Nanobody designs against a Cupriavidus MarR family regulator

The starting design was a nanobody modelled against a MarR family transcriptional regulator from Cupriavidus, with its framework, CDR2 and CDR3 lying across a largely helical surface. Nothing was measured: all structures and effects described here came from structure prediction.

Target sequence: MHAAALALGLAIQRAHAGLRLKLDDELGRRHGIGLTDFALLDHLDSSGGQSALAELMTPLGLQRSAVLKRVLTLEKIGLVARCGLGTSRSVALRPAARAVVSMARETVASICAGAATTLGPSDMDALPAALRTFAAAPGLRLA

Starting nanobody: QVQLQESGGGLVQAGGSLRLSCAASGNISSDDYMGWYRQAPGKEREFVAAIVGTENARYADSVKGRFTISRDNAKNTVYLQMNSLKPEDTAVYYCASMDNKYWGQGTQVTVSS

This is the structural model for those sequences.
């Protein structure tokens, strides 16, 4: 059981590392943003265009200070705007960001579809749910 | 109904400079982004720079520090100042606006060594 769990964890890490490297490169080349930037913008778009800064931590897997650093960079280039103070601070998409998100989604989908051609239809249907269950495990939460 | 017209391309020696212009006709909001893309032979089109309003610019890593995008809303024109040009900058440069819905026909930039 420990050997199988270790193998699963390493497979996830290797899949993530390869995907991150490829997506950072392609998003940078095509759209001038990184994968973390895309994930932040995509989350905002899916949340009605706005989200509290604290609510960005879990979707991105980042501490508050790292989220703030990404937000400040995106604000400087005109894609988001902040409002509020301290722990009540919100982040909103600016209109220009919707174009960037739309184009970046197409790039990400195309790359992921190419990578997924080696998966069968059953795996494509089942794998996202299994990974969501794994990611939500209480043992992965920090104290 | 937006038309984009690029100009300012040409042949230049490595280390040289060029300034590209993109004149827009029709209604473009000052809050819409305008951008420059480029495509070298046998390669896919890639992002170069974009500007929102007159102050919020972003650049591809390969051109940061060498290229500057600017916008003159009174003339409805976007500029790309290209300094310290390298042979790898050789490409057709395209202007684009509004979700890349509108594109110019492109202007050739050739950098010889």
């Amino acid at each position: 059981m420990h050997a199988a769990a270790l193998a699963l964890g390493l497979a996830i890490q290797r899949a993530h590392a390869g995907l991150r490297l490829k997506l950072d490169d392609e998003l940078g080349r095509r759209h001038g943003i990184g994968l973390t930037d895309f994930a932040l913008l995509d989350h905002l778009d899916s949340s009605g265009g706005q989200s509290a800064l604290a609510e960005l931590m879990t979707p991105l897997g980042l501490q508050r200070s790292a989220v703030l650093k990404r937000v400040l960079t995106l604000e400087k280039i005109g894609l988001v705007a902040r409002c509020g103070l301290g722990t009540s601070r919100s982040v909103a998409l600016r209109p220009a960001a919707r174009a960037v998100v739309s184009m970046a989604r197409e790039t990400v989908a195309s790359i992921c579809a190419g990578a997924a051609t080696t998966l069968g239809p059953s795996d494509m249907d089942a794998l996202p749910a299994a990974l969501r269950t794994f990611a939500a495990a209480p043992g992965l939460r920090l104290a | 109904q937006v038309q984009l017209q690029e100009s300012g391309g040409g042949l230049v020696q490595a280390g040289g400079s060029l300034r590209l212009s993109c004149a827009a006709s029709g209604n473009i909001s000052s809050d819409d982004y305008m951008g420059w893309y480029r495509q070298a032979p046998g390669k896919e089109r890639e992002f170069v720079a974009a500007i929102v309003g007159t102050e919020n610019a972003r650049y591809a890593d390969s051109v940061k520090g060498r290229f500057t995008i600017s916008r003159d809303n009174a003339k409805n024109t976007v500029y790309l100042q290209m300094n310290s040009l390298k042979p790898e900058d050789t490409a057709v440069y395209y202007c684009a606006s509004m979700d890349n819905k509108y594109w110019g026909q492109g202007t050739q930039v050739t950098v010889s060594s």

Residues were numbered sequentially along each chain, without an antibody numbering scheme. In the framework, Phe47 made a backbone-to-backbone hydrogen bond with target Arg29 and lay against Arg30, His31 and Gly32. Framework Glu46 also touched Arg29, while Glu44 formed a salt bridge with target Arg30 but sat near the like-charged Glu26. CDR2 reached the target's Lys76–Gly78 turn, along with His31, Arg94 and Ala96, and CDR3 met the target helix bearing Ala99 and Met103. Every change below was made in the nanobody, and each candidate was built from and compared with the best design so far.

Candidate 1. The change p.Asn100Phe replaced a CDR3 residue that rested against target Met103. Predicted binding was reduced, and the starting design was kept. The candidate could not be placed reliably on the target. Phenylalanine often pairs well with methionine, but this position may have needed something smaller or more polar.

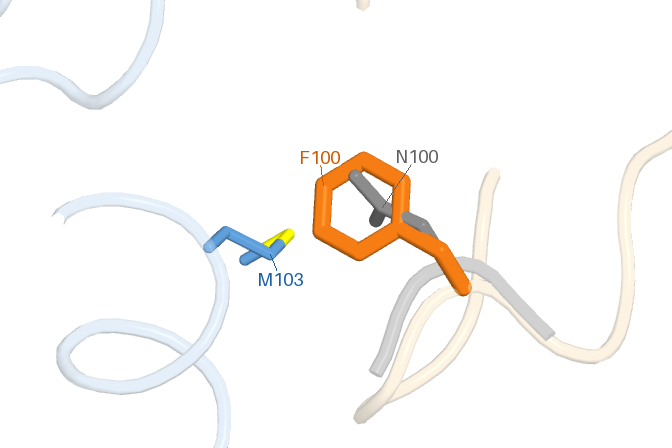
The change p.Asn100Phe near target Met103, with the old side chain gray, the new one orange and target residues blue. Throughout, dashed lines are the polar contacts of just the one model drawn; some don't hold up in repeat predictions, and the text doesn't count them.

Candidate 2. In CDR3, p.Met98Leu and p.Asp99Thr were made together. Met98 had no consistent target contact, and Asp99 lay against target Ala99. Predicted binding was essentially unchanged, so neither was retained. Leu98 reached target Met103, Thr99 grazed Ala96 and Ala99, and nanobody Tyr33 settled against target Leu79, Ala96 and Val100. Losses may have offset these gains: the nanobody's Phe47 left Arg30, its Val52 left Ala96, and its Asn56 lost a hydrogen bond to Arg94.

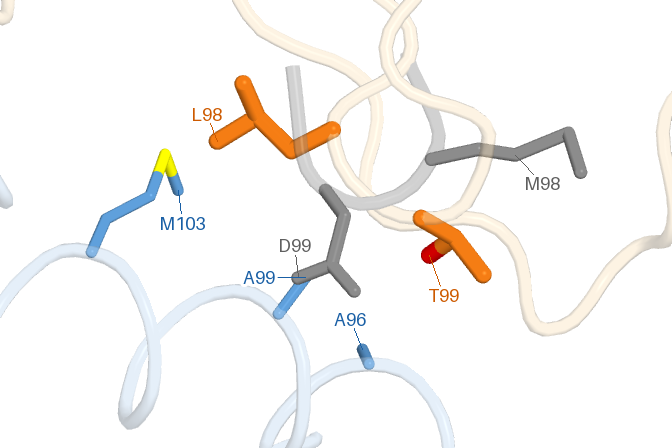
The changes p.Met98Leu and p.Asp99Thr with target Ala96, Ala99 and Met103, the old binder overlaid on the new pose.

Candidate 3. In CDR1, p.Tyr33Phe removed the hydroxyl from a ring that only brushed target Ala96, Ala99 and Met103. The calculation showed no real preference, and Tyr33 stayed. Phe33 made similarly light contact with target Ala96 and Val100, while framework Phe47 lost touch with Arg30. The hydroxyl apparently contributed little in this pose.

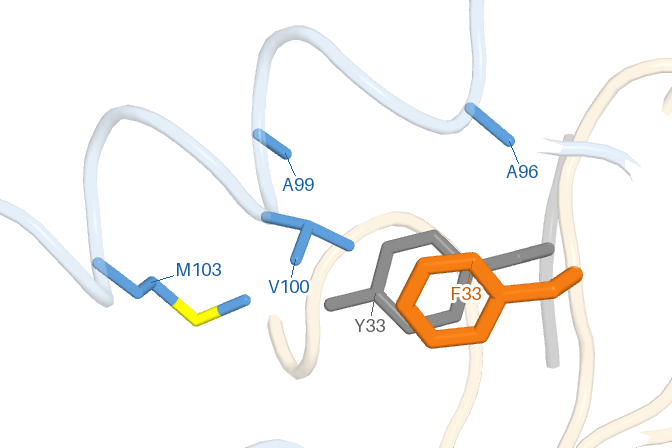
The change p.Tyr33Phe with target Ala96, Ala99, Val100 and Met103.

Candidate 4. This candidate combined p.Val52Trp in CDR2 with p.Asp99Thr in CDR3, where the old residues touched target Ala96 and Ala99, respectively. Predicted affinity was much higher, and it became the best design so far. The pose shifted, with Trp52 spread over target Ile77, Gly78 and Arg94, and Thr99 skimming Pro95 and Ala96. Nanobody Tyr33 gained contact with target Leu79 and Ala96, and Glu44 lay against Arg30, clear of the repelling Glu26. Phe47's contact with Arg30 and Asn56's hydrogen bond to Lys76 were lost. A broad indole ring plausibly suited the exposed backbone at a glycine and the flank of an arginine, though this comparison could not divide the credit between the changes.

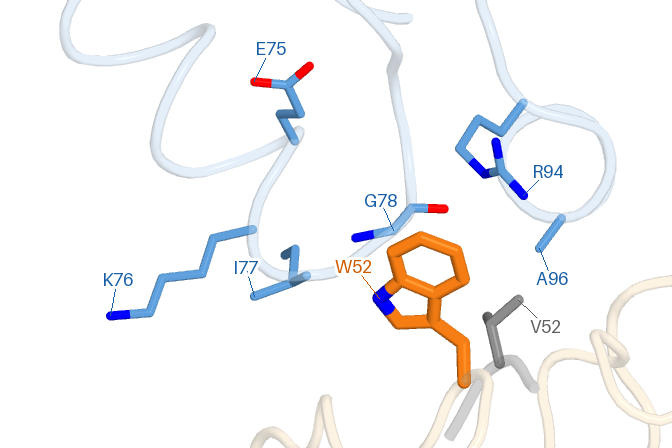
The change p.Val52Trp with target Glu75 through Gly78, Arg94 and Ala96.

Candidate 5. Both p.Asn56Lys and p.Arg58Ser fell in CDR2. Asn56 lightly touched target Lys76, while Arg58 hydrogen-bonded to the backbone of target Gly32 and leaned on Ile77. The pair was strongly disfavored by the calculation and was dropped. No dependable pose emerged. Lys56 may have been repelled by target Lys76, and Ser58 was probably too short to cover Ile77; either could have been responsible.

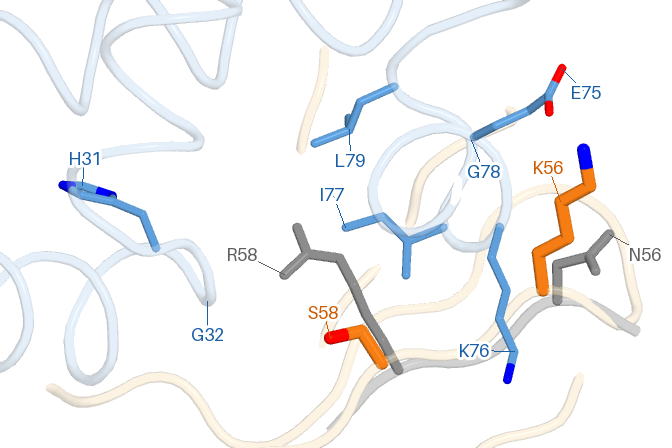
The changes p.Asn56Lys and p.Arg58Ser with target His31, Gly32 and Glu75 through Leu79.

Candidate 6. The single change p.Arg58Phe put an aromatic ring in place of the arginine that bridged the target's Gly32 backbone and Ile77. Predicted binding was sharply reduced, so Arg58 remained. The position of the nanobody became uncertain. Phenylalanine could not supply the hydrogen bond, and in this background its nonpolar surface apparently did not compensate.

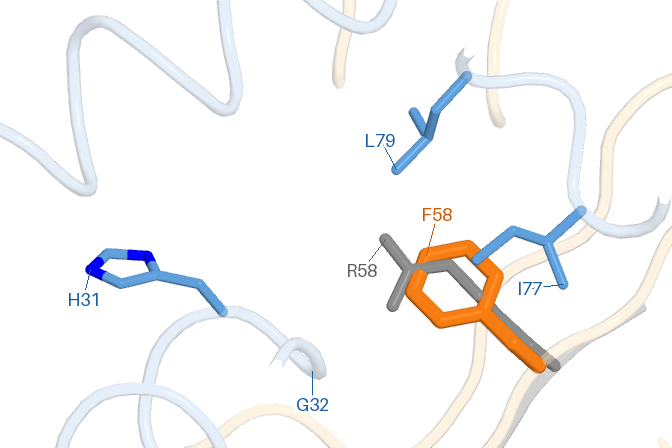
The change p.Arg58Phe with target His31, Gly32, Ile77 and Leu79.

Candidate 7. With p.Tyr33Arg, a charged side chain replaced the CDR1 ring that now lay on target Gly78, Leu79 and Ala96. It was predicted to impair binding severely and was discarded. No convincing complex was found, probably because this nonpolar patch offered nothing to balance a buried charge.

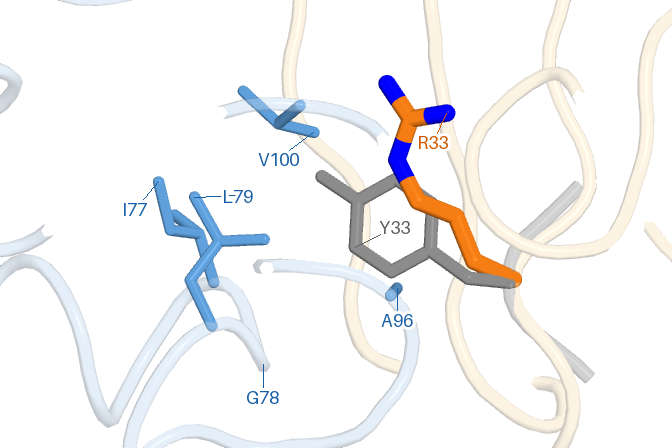
The change p.Tyr33Arg, overlaid on the earlier design's pose, with target Ile77, Gly78, Leu79, Ala96 and Val100.

Candidate 8. In CDR3, p.Met98Ile altered a residue that in the current pose rested on target Met103. Predicted binding was improved, and the change was carried forward. Ile98 made only glancing contact with target Ala99, Val100 and Met103, but nanobody Lys101 gained a hydrogen bond to target Ser102. The benefit may have been indirect, with the stiffer, branched side chain helping to position the loop.

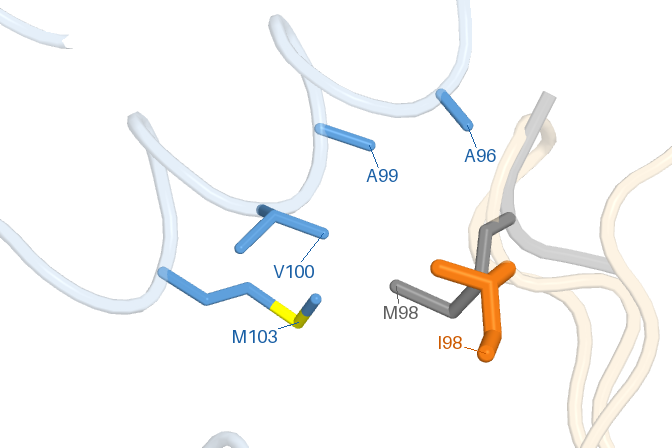
The change p.Met98Ile with target Ala96, Ala99, Val100 and Met103.

Candidate 9. Here p.Tyr33Leu in CDR1 was paired with p.Arg58Phe in CDR2. Tyr33 hydrogen-bonded to the backbone of target Ile77 and covered Ile77 through Leu79 and Ala96. Arg58 bonded to the backbone of target His31 and Gly32 and touched Ile77. The calculation favored the pair, making this the best design so far. Leu33 kept only the Ala96 contact, and Phe58 lay against Gly32 and Ile77. Nanobody Trp52 gained contact with target Lys76 and Ile77, and Phe47 returned to Arg30. The smaller residue at 33 may have let the aromatic rings settle closer, outweighing the lost hydrogen bonds. Since p.Arg58Phe had been disfavored in candidate 6, its effect seemed to depend on Leu33, Ile98 or both.

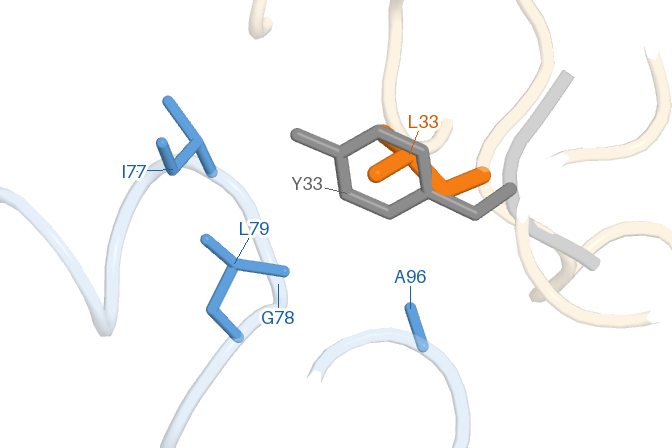
The change p.Tyr33Leu with target Ile77, Gly78, Leu79 and Ala96.

Candidate 10. The change p.Leu33Val shortened the CDR1 side chain that touched target Ala96. Predicted affinity was far lower, and Leu33 was kept. The model gave no trustworthy arrangement of the two proteins. Valine was nonpolar too, but perhaps too short, or branched too near the backbone, to fill the space.

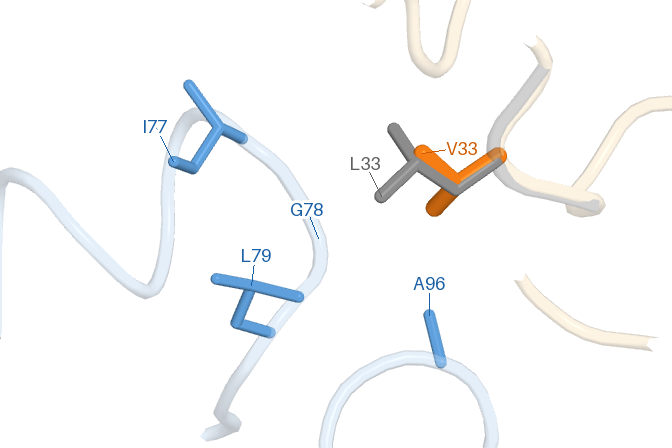
The change p.Leu33Val, overlaid on the earlier design's pose, with target Ile77, Gly78, Leu79 and Ala96.

Candidate 11. This candidate carried p.Leu33Met and p.Phe58Gly. Leu33 had contacted target Ala96, and Phe58 had covered target Gly32 and Ile77. Together they were predicted to impair binding greatly, and neither was adopted. The pose was poorly defined. Removing the whole side chain at 58 was a plausible cause, but methionine at 33 could not be judged separately.

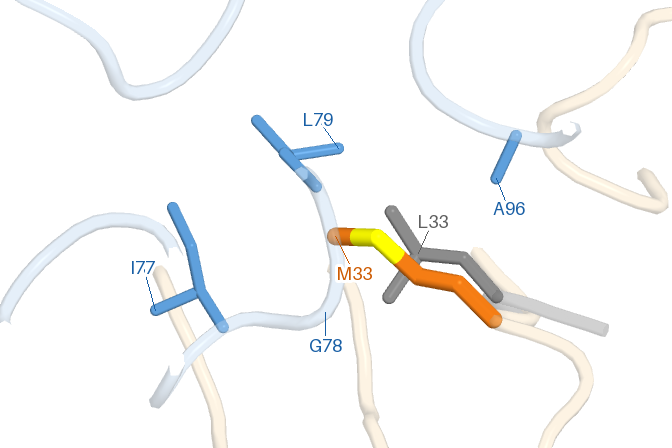
The change p.Leu33Met with target Ile77, Gly78, Leu79 and Ala96.

Candidate 12. On its own, p.Phe58Ala trimmed the ring lying on target Gly32 and Ile77 to a methyl group. Predicted binding was greatly reduced, leaving Phe58 in place. The nanobody had no reliable placement. Together with the serine and glycine candidates, this suggested that position 58 needed enough bulk to span those target residues.

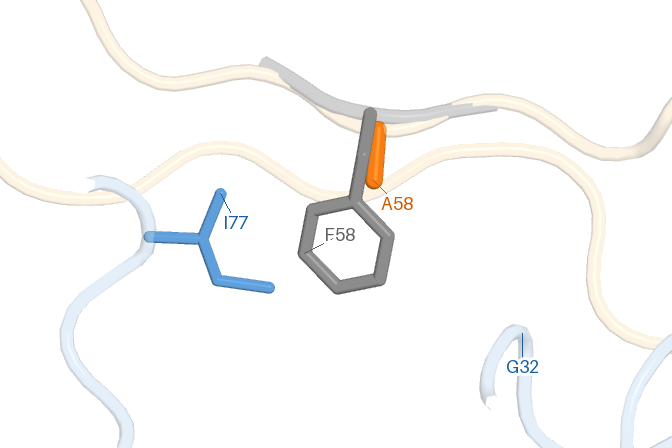
The change p.Phe58Ala, overlaid on the earlier design's pose, with target Gly32 and Ile77.

Candidate 13. In CDR2, p.Trp52Leu replaced the indole that covered target Lys76, Ile77, Gly78 and Arg94. The calculation strongly disfavored it, and Trp52 was retained. Leu52 reached only Gly78. Nanobody Asn56 picked up contact with target Ile77, but Glu44 lost its contact with Arg30. Nonpolar character was evidently insufficient without the breadth of the ring.

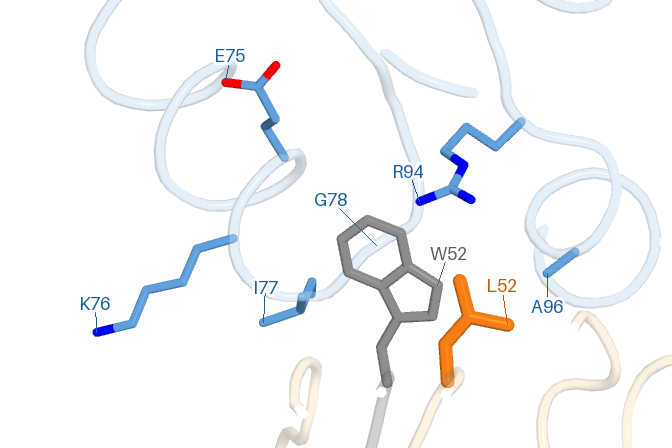
The change p.Trp52Leu with target Glu75 through Gly78, Arg94 and Ala96.

Candidate 14. Next, p.Trp52Leu was combined with p.Thr99Trp in CDR3. Trp52 spanned the target's Lys76–Gly78 turn and Arg94, and Thr99 sat against target Pro95 and Ala96. Predicted affinity was again much lower, and both changes were set aside. This time no credible pose was obtained. Trp99 offered no rescue and may have crowded the helix, although Leu52 alone had already caused a large predicted loss.

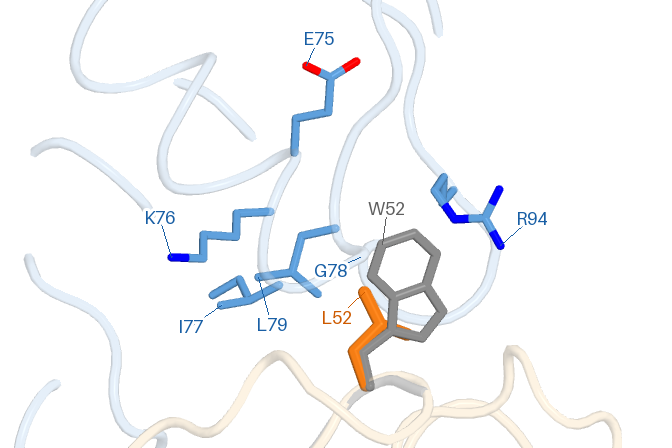
The change p.Trp52Leu, overlaid on the earlier design's pose, with target Glu75 through Leu79 and Arg94.

Candidate 15. The change p.Trp52Ile put a different aliphatic residue in place of the ring on target Lys76 through Gly78 and Arg94. It was predicted to impair binding markedly and was not kept. Ile52 touched just Gly78 and Ala96, and nanobody Asn56 moved from target Lys76 to Ile77 and Gly78. Leu33 lost target Ala96, while Glu44 left Arg30 and again approached Glu26. These distant effects suggested that tryptophan helped set the whole pose.

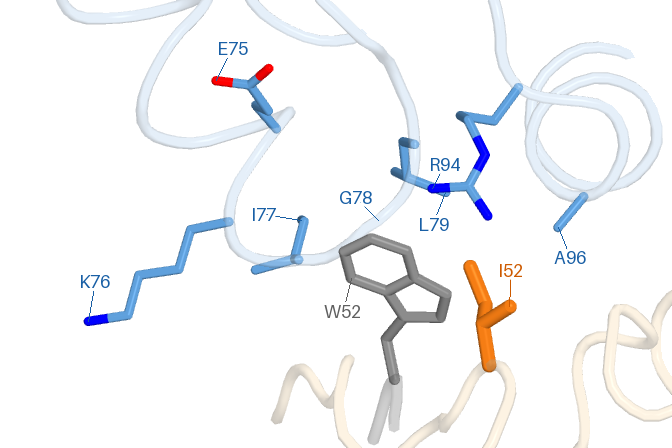
The change p.Trp52Ile with target Glu75 through Leu79, Arg94 and Ala96.

Candidate 16. In CDR2, p.Asn56Glu replaced an amide that touched target Lys76 and hydrogen-bonded to its backbone. Predicted binding was substantially reduced, so Asn56 stayed. The complex could not be modelled with confidence. Although a nearby lysine might seem to invite an acid, asparagine had probably donated a hydrogen bond to the backbone carbonyl, which a charged glutamate could not do.

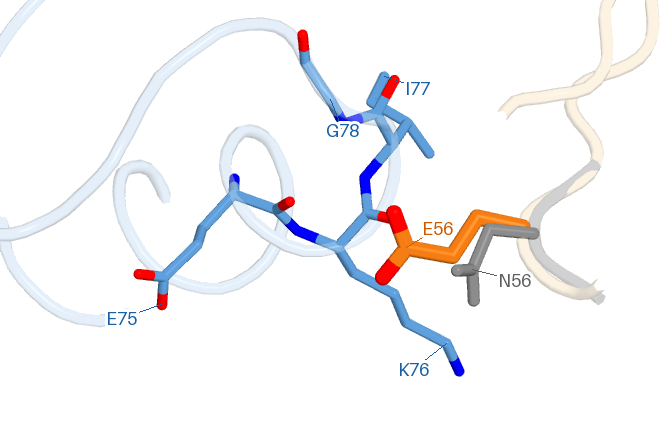
The change p.Asn56Glu, overlaid on the earlier design's pose, with target Glu75 through Gly78.

The best design overall was candidate 9, carrying p.Tyr33Leu, p.Val52Trp, p.Arg58Phe, p.Met98Ile and p.Asp99Thr. Its predicted affinity was much higher than that of the starting design, and its interface was modelled with confidence.

Final nanobody: QVQLQESGGGLVQAGGSLRLSCAASGNISSDDLMGWYRQAPGKEREFVAAIWGTENAFYADSVKGRFTISRDNAKNTVYLQMNSLKPEDTAVYYCASITNKYWGQGTQVTVSS

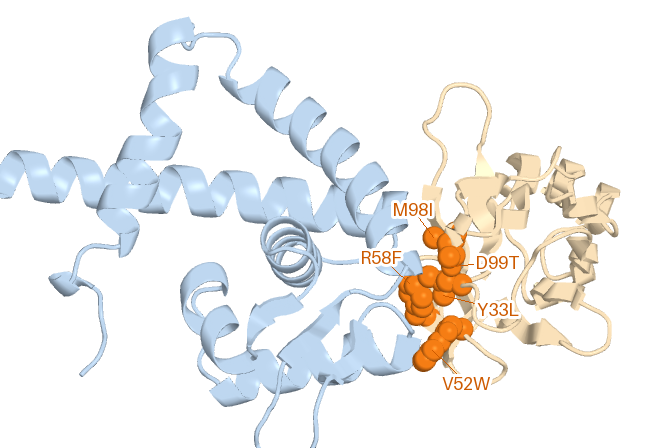
The whole final complex, with the target pale blue, the nanobody pale orange and the side chains that differ from the start as orange spheres.

The predictions favored a binder that covered the target's Lys76–Gly78 turn with large aromatic side chains: tryptophan at 52, extending to target Arg94, and phenylalanine at 58, bridging target Gly32 and Ile77. The latter was favored only with Leu33 and Ile98 present. Position 33 suited a nonpolar residue long enough to reach target Ala96, and position 56 suited a neutral amide bonded to the backbone of target Lys76.

In CDR3, isoleucine was preferred to methionine at 98, despite making no firm contact in the final model. Nanobody Thr99 lay against target Pro95 and Ala96, though its own contribution was never isolated, and Lys101 touched target Ala99 and bonded to Ser102. The framework completed the interface, with Phe47 along target Arg29 through Gly32, Glu44 against Arg30, and Trp103 against target Met103.

The calculations argued against smaller aliphatic residues at nanobody position 52, very small ones at 58, arginine or valine at 33, glutamate at 56 and, in the starting design, phenylalanine at 100.